# Mutational analysis of a nanobody designed against a Hyphomicrobium DUF2383 protein

Target, a DUF2383 domain-containing protein from Hyphomicrobium: MSVDTSGDYLSRVERAYQGEVYGEALYRGIAEALDDPERAEKWRVLAELEVVIKARMRDLVAKLGGDTAESEVFRQKGVNNVQKYVSLHWTDFMALYSKELVPVIARYGELEQLCAPEDAKTLRFLTEHEVVTKAFCDLELAGQPDISIAPTVALIAAMRAA

Starting nanobody (VHH): QVQLVESGGGLAQAGGSLRLSCAASGRTASSYFDAWFRQPPGKEREFVAAGFWSTGRTYYADSVKGRFTISRDNAKNTVYLQMNSLKPEDTAVYYCAAFVYDSSRNYKFAVYWGQGTQVTVSS

The two are predicted to dock like this:
């Protein structure tokens, strides 16, 4: 059972939107900093995922009457956090990021429960984009780098076709 | 543990059709999405198709788009790959994969693979 508390709902949607501004900056920075060209390309694909979901979240924020300006504070935080991750050994990076995504996925799942039915498709994509990012990390850790990015590629295609 | 069993492979003529099945058995959480991969002779495993069942979306590699269709029968816990207009280049071992996570275990993500089924397309 979801409870619609419209002021709280809009502010959570706006924060999720700014999370995509942060994520795009972070993932592009990671891709630029990595030495391994295959790993760098995977992070470019993850950055593309952030761009696609950001556009959908921007439309939702606009629909709800919120502020669609991209926050320079969030973007700069993304840029500033690149070294936190790229300074780690790859497996430590994958393990850390996978763990950090768990509470994010849970929060977006809660947001889905609060939403009006007409918003559900976009918010389901919001949850799914974090799940496929976690899947990337988990598959890399499981020694399956040849398929680690496949869920992300599939979700990008799905969002563009809808 | 999830066990996946592929079936429906075999020999086909160019232009023909085959339907692959991937049946899941054992007590498992529902898969988040399912995919088909293939390994052509002497090549690395490559993506073929995927279905995200929470949204009902399906995705295809460019080489198979318009010819192959992934689907799922929830009652039978079985995923299908309908392969039409087969080409010799479709010759490969086909693997199904189930991508599962368990929200009660911090969204631990796991992949289960079938053992593969051979598809051979003659010219």

The site lay mostly on the target's helices. It combined nonpolar residues, including V102, I105, V131, L139, P151 and A154, with charged ones, including E112, R124, E128, K134 and D138, and extended to loop residues such as Q144 and I147. Numbering is sequential along each chain and follows no antibody scheme.

All structures and effects on binding described here were predicted by computation, and none was measured at the bench. Each variant carried mutations in the nanobody and was compared with the incumbent, the best design up to that point. The first incumbent was the starting nanobody, which the model could not place reliably on the target.

## N106R/F109M

The CDR3 double mutation N106R/F109M underperformed the starting design in silico. It introduced a long cationic side chain and exchanged an aromatic ring for a flexible thioether. Neither design had a reliable pose, so contacts could not explain the decline, and both mutations were discarded.

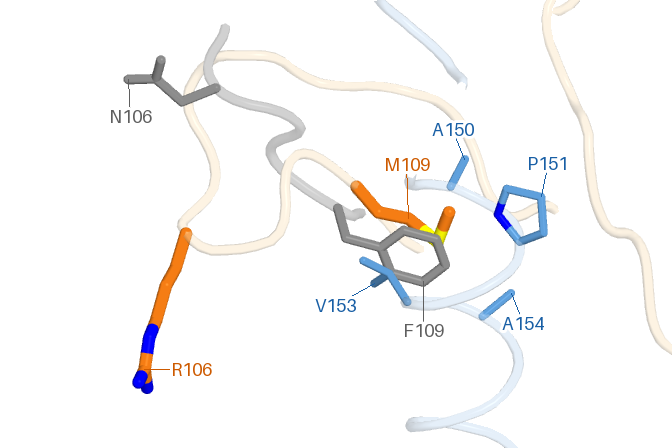
N106R/F109M near target A150, P151, V153 and A154, with the old binder overlaid on the new pose (old side chains gray, new ones orange, target residues blue). These views use one predicted model apiece and draw its polar contacts as dashes; some don't hold up in repeat predictions, and the text doesn't count them.

## S54R

S54R, in CDR2, performed about as well as the starting design in silico. Replacing a small hydroxyl side chain with a long, charged one left the binding mode unresolved, and the mutation was not kept.

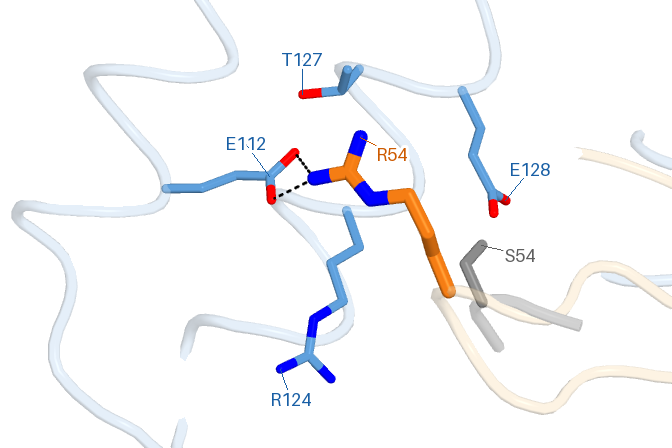
S54R with target E112, R124, T127 and E128.

## Y101F/Y107P

With Y101F/Y107P, the nanobody underperformed in silico. One CDR3 tyrosine lost its hydroxyl, while the other gave way to proline, which constrains the backbone. The placement remained uncertain, and neither mutation could be singled out as the cause. The starting design stayed the incumbent.

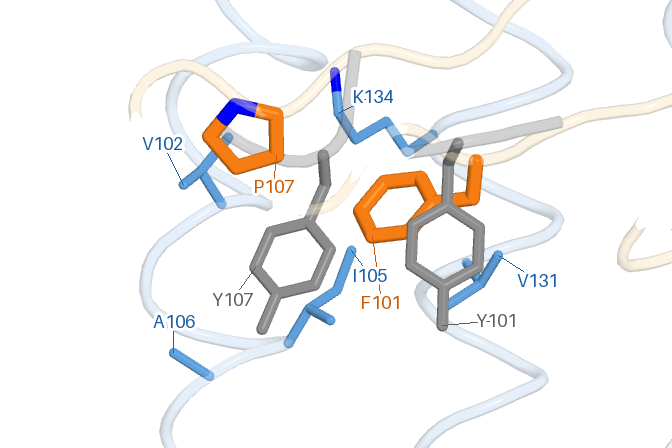
Y101F/Y107P with target V102, I105, A106, V131 and K134.

## F99L

The F99L variant also underperformed the starting design computationally. Leucine kept this CDR3 position hydrophobic but offered less surface than phenylalanine. With no dependable pose before or after, the loss could not be traced to a contact, and F99 was retained.

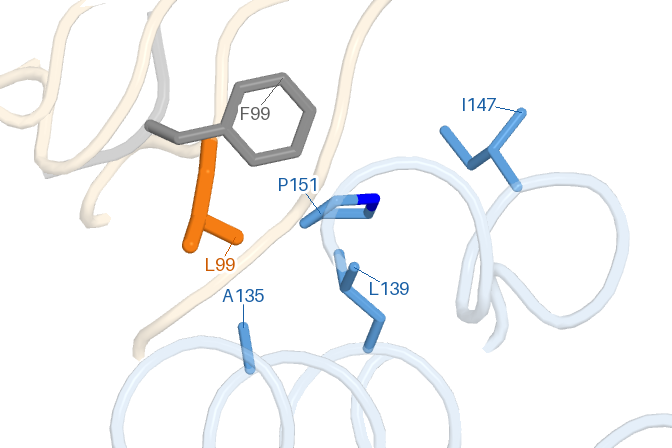
F99L with target A135, L139, I147 and P151.

## Y101L/F109V

Y101L/F109V outperformed the starting design in silico and became the incumbent. The nanobody now adopted a defined pose, in which L101 rested against target V131 and V109 against target A135. Both mutations replaced CDR3 aromatics with smaller aliphatic side chains, which may have let the loop sit closer to this nonpolar stretch of helix. Because they were made together, their separate contributions remained unknown.

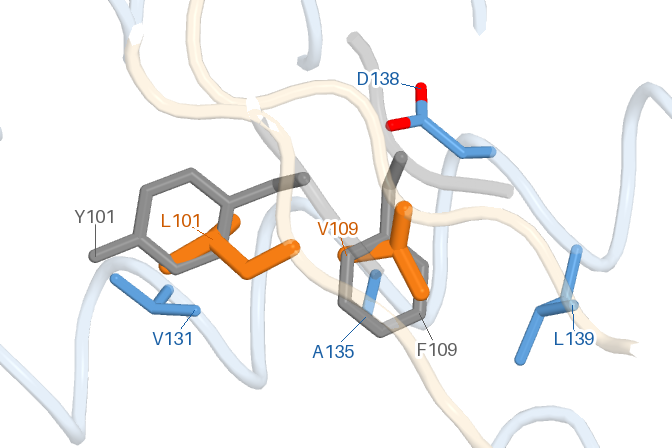
Y101L/F109V with target V131, A135, D138 and L139.

## Y107D

Y107D underperformed the new incumbent in silico and was rejected. In CDR3, Y107 had lain across target V102, I105, A106 and K134, whereas the aspartate variant could no longer be positioned with confidence. A short carboxylate probably could not replace the ring on this largely nonpolar patch, even with a lysine nearby.

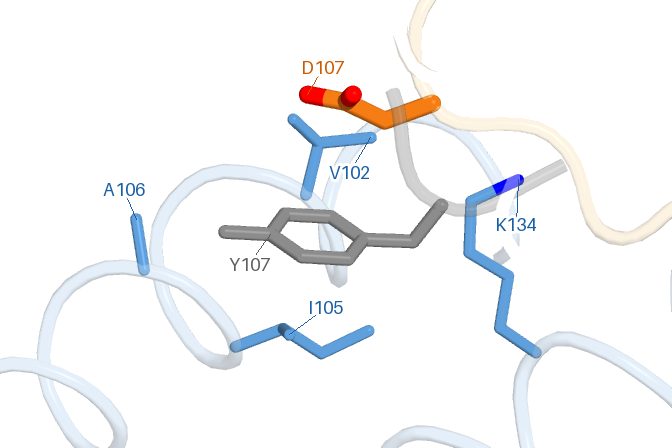
Y107D with target V102, I105, A106 and K134.

## S54V

In silico, S54V underperformed the incumbent. The CDR2 serine had formed a hydrogen bond with target E128, and with valine the pose became unreliable. Valine has no side-chain hydrogen-bond donor, and its branched hydrocarbon was probably a poor match for this charged part of the site. It was not carried forward.

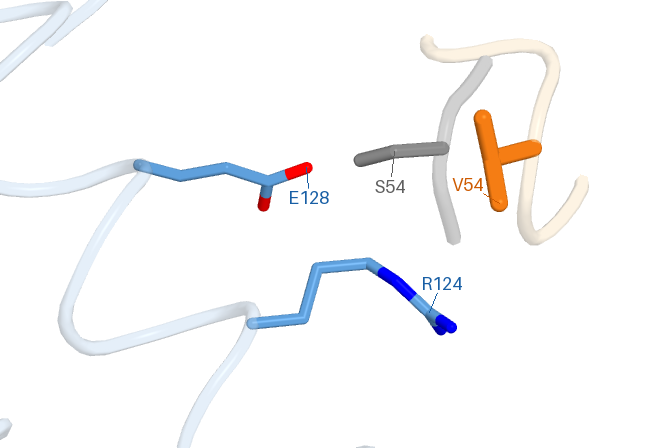
S54V with target R124 and E128, the variant being overlaid on the earlier design's pose.

## Y32F

The CDR1 mutation Y32F outperformed the incumbent by a wide margin in silico and was adopted. Y32 had only grazed target V131, V132, A135 and P151, whereas F32 packed against V131. The two side chains differ by a hydroxyl, and none of these target side chains could offer it a hydrogen bond. Removing it plausibly avoided the cost of burying an unpaired polar group and let the ring settle, although the modest change in contacts did not by itself account for so large a gain.

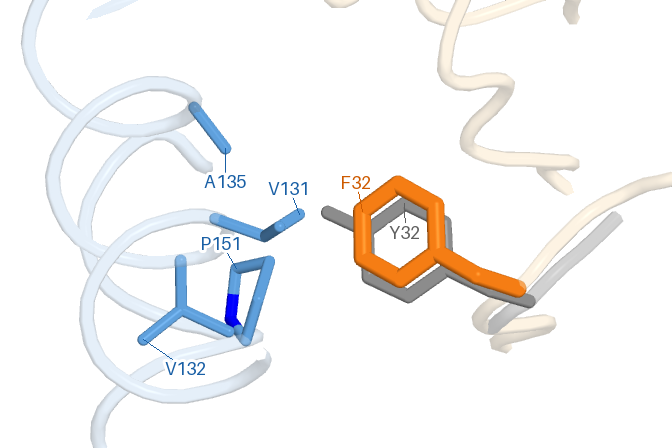
Y32F with target V131, V132, A135 and P151.

## S54R in the Y32F/Y101L/F109V background

Introduced into this background, S54R outperformed the incumbent in silico and replaced it. The serine's hydrogen bond to target E128 was exchanged for a salt bridge between R54 and target E112. The neighboring nanobody residue T55 gained a hydrogen bond to E128 and packed against both E128 and target R124, so the glutamate kept a polar partner.

These gains apparently outweighed the proximity of R54 to the like-charged R124. The same mutation had made no clear difference in the starting design, suggesting that the salt bridge helped only once the rest of the interface held CDR2 in place.

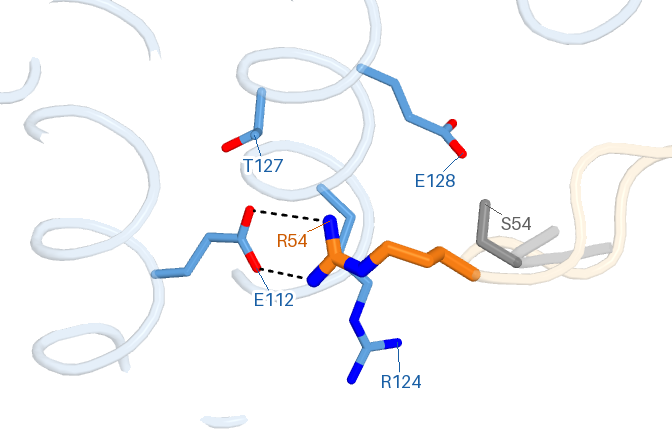
S54R with target E112, R124, T127 and E128.

## N106G

The nanobody carrying N106G underperformed in silico and was set aside. In CDR3, N106 had packed against target V102 and formed a backbone hydrogen bond with target K134, but glycine only brushed these residues. The packing of nanobody T55 on target E128 was also lost. Since glycine retains the backbone groups, loss of that hydrogen bond suggested that the loop had shifted or loosened.

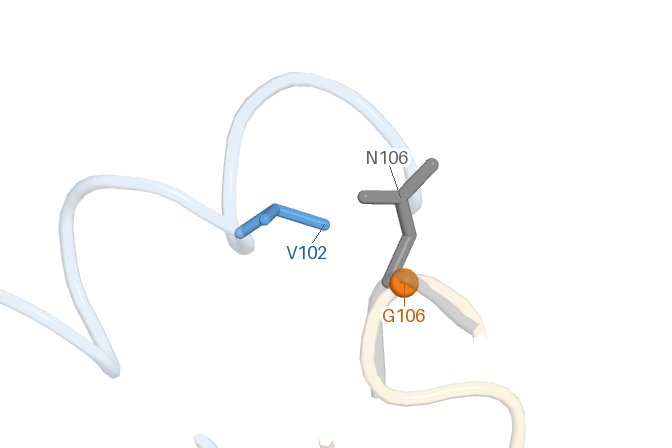
N106G with target V102.

## S31I

S31I performed on a par with the incumbent in silico. Neither side chain at this CDR1 position made a persistent contact with the target, so the added hydrophobic surface presumably had nothing to pack against. S31 was kept.

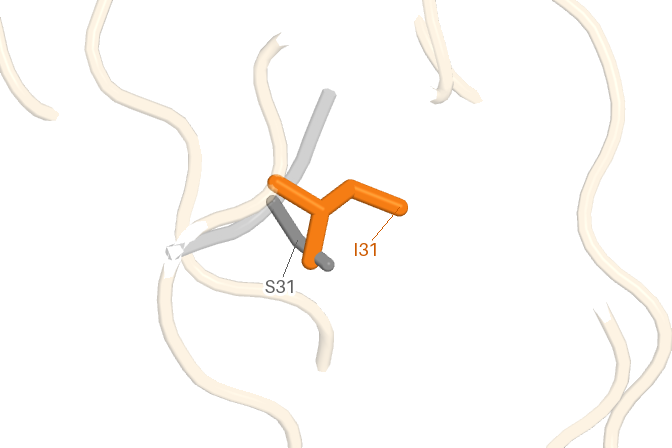
S31I, with no target residue near enough to be drawn.

## F99I

F99I underperformed the incumbent severely in silico and was rejected. The CDR3 phenylalanine had spanned target L139, I147 and P151, of which isoleucine retained only P151. Packing was lost elsewhere too: nanobody F33, F52 and R57 no longer rested on target A154, E128 and F125, respectively. The ring therefore appeared to support the seating of the wider interface. Together with the earlier F99L result, this suggested that a smaller aliphatic side chain was not enough here.

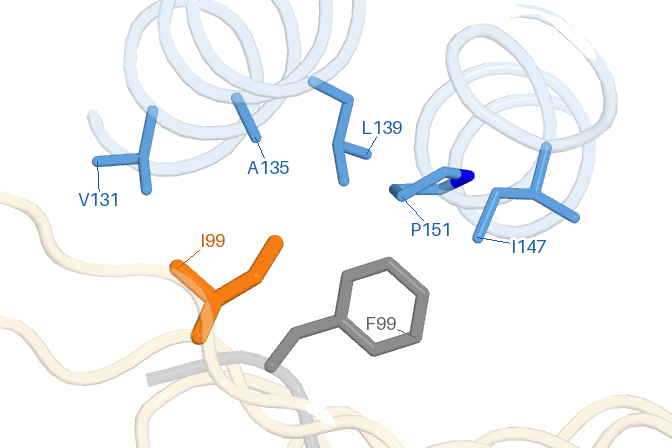
F99I with target V131, A135, L139, I147 and P151.

## A29S

A29S neither outperformed nor underperformed the incumbent appreciably in silico. This CDR1 position had no stable target contact with either side chain, consistent with the added hydroxyl having little effect. The incumbent was unchanged.

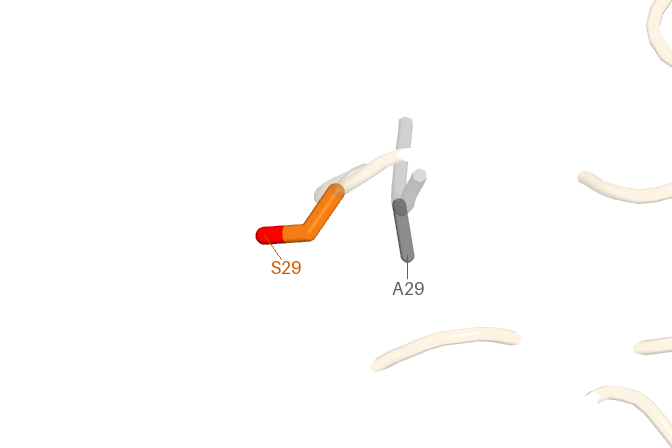
A29S, with no target residue within drawing range.

## N106G/V111A

The CDR3 pair N106G/V111A underperformed in silico. G106 again made only marginal contact with target V102 and K134. V111 had packed against target L139 and I147, whereas the shorter alanine merely skimmed L139, Q144 and I147. In CDR2, F52 and T55 lost their packing on target E128, and T55 also lost its hydrogen bond to it. Because N106G had been unfavorable alone, the cost of V111A could not be established. Neither mutation was kept.

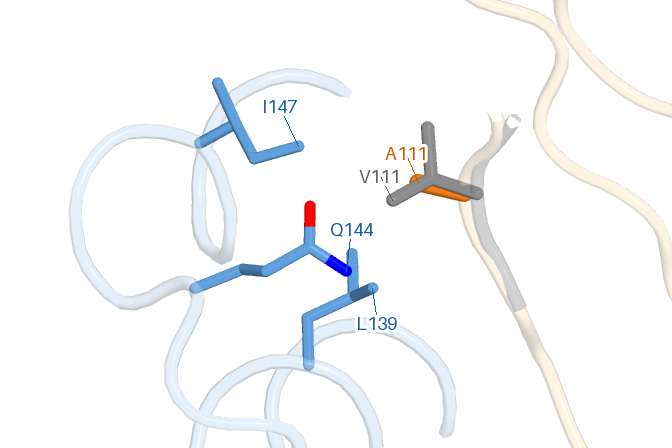
V111A with target L139, Q144 and I147.

## Y59W

Y59W, in CDR2, underperformed the incumbent in silico and was not adopted. Tyrosine had covered target V153, A154 and A157, while tryptophan kept only the alanines, and nanobody F52 lost its packing on target E128. The bulkier indole may have fitted this helical surface less well and displaced the loop.

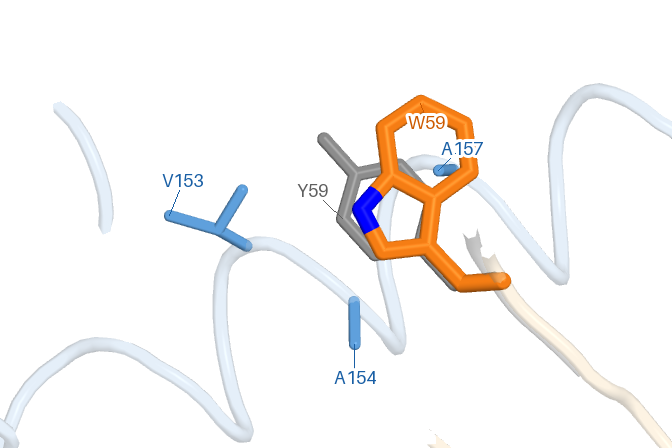
Y59W with target V153, A154 and A157.

## Final design and requirements of the site

The best design overall was Y32F/S54R/Y101L/F109V. It far outperformed the starting nanobody in silico, and its interface was predicted with confidence.

Final sequence: QVQLVESGGGLAQAGGSLRLSCAASGRTASSFFDAWFRQPPGKEREFVAAGFWRTGRTYYADSVKGRFTISRDNAKNTVYLQMNSLKPEDTAVYYCAAFVLDSSRNYKVAVYWGQGTQVTVSS

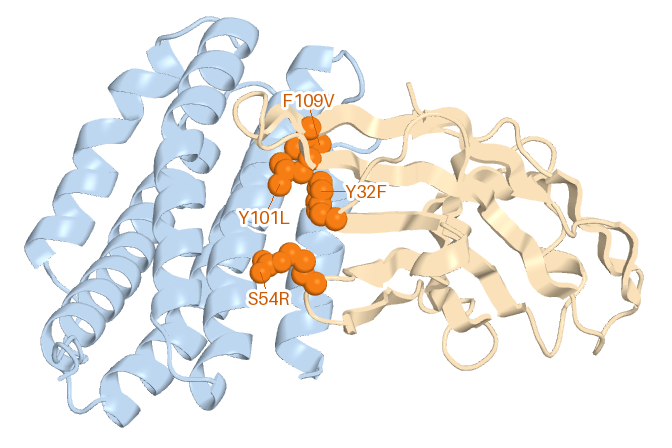
The whole final complex, with the target in pale blue, the nanobody in pale orange and the side chains that differ from the start as orange spheres.

The predictions favored a mainly nonpolar interface with side chains of well-matched size. On the nanobody, they favored phenylalanine at 99 against target L139, I147 and P151, phenylalanine at 32 against target V131, and tyrosines at 107 and 59 against the target's V102/I105/A106 and V153/A154/A157 patches. The smaller L101 and V109 were favored as a pair, against target V131 and A135. Nanobody F33, F37, F52, V111 and W113 added packing, although none was tested alone.

Among polar contacts, the predictions favored R54 reaching target E112, with T55 bonded to target E128, once a pose was established. The modelled CDR3 was also secured by backbone hydrogen bonds from nanobody N106 and Y107 to target K134, and from V109 to target D138.

The computed results argued against leucine or isoleucine at nanobody position 99, tyrosine at 32, aspartate at 107, valine at 54, glycine at 106 and tryptophan at 59. The mutations tried at 29 and 31, which lacked lasting target contacts, offered no predicted benefit.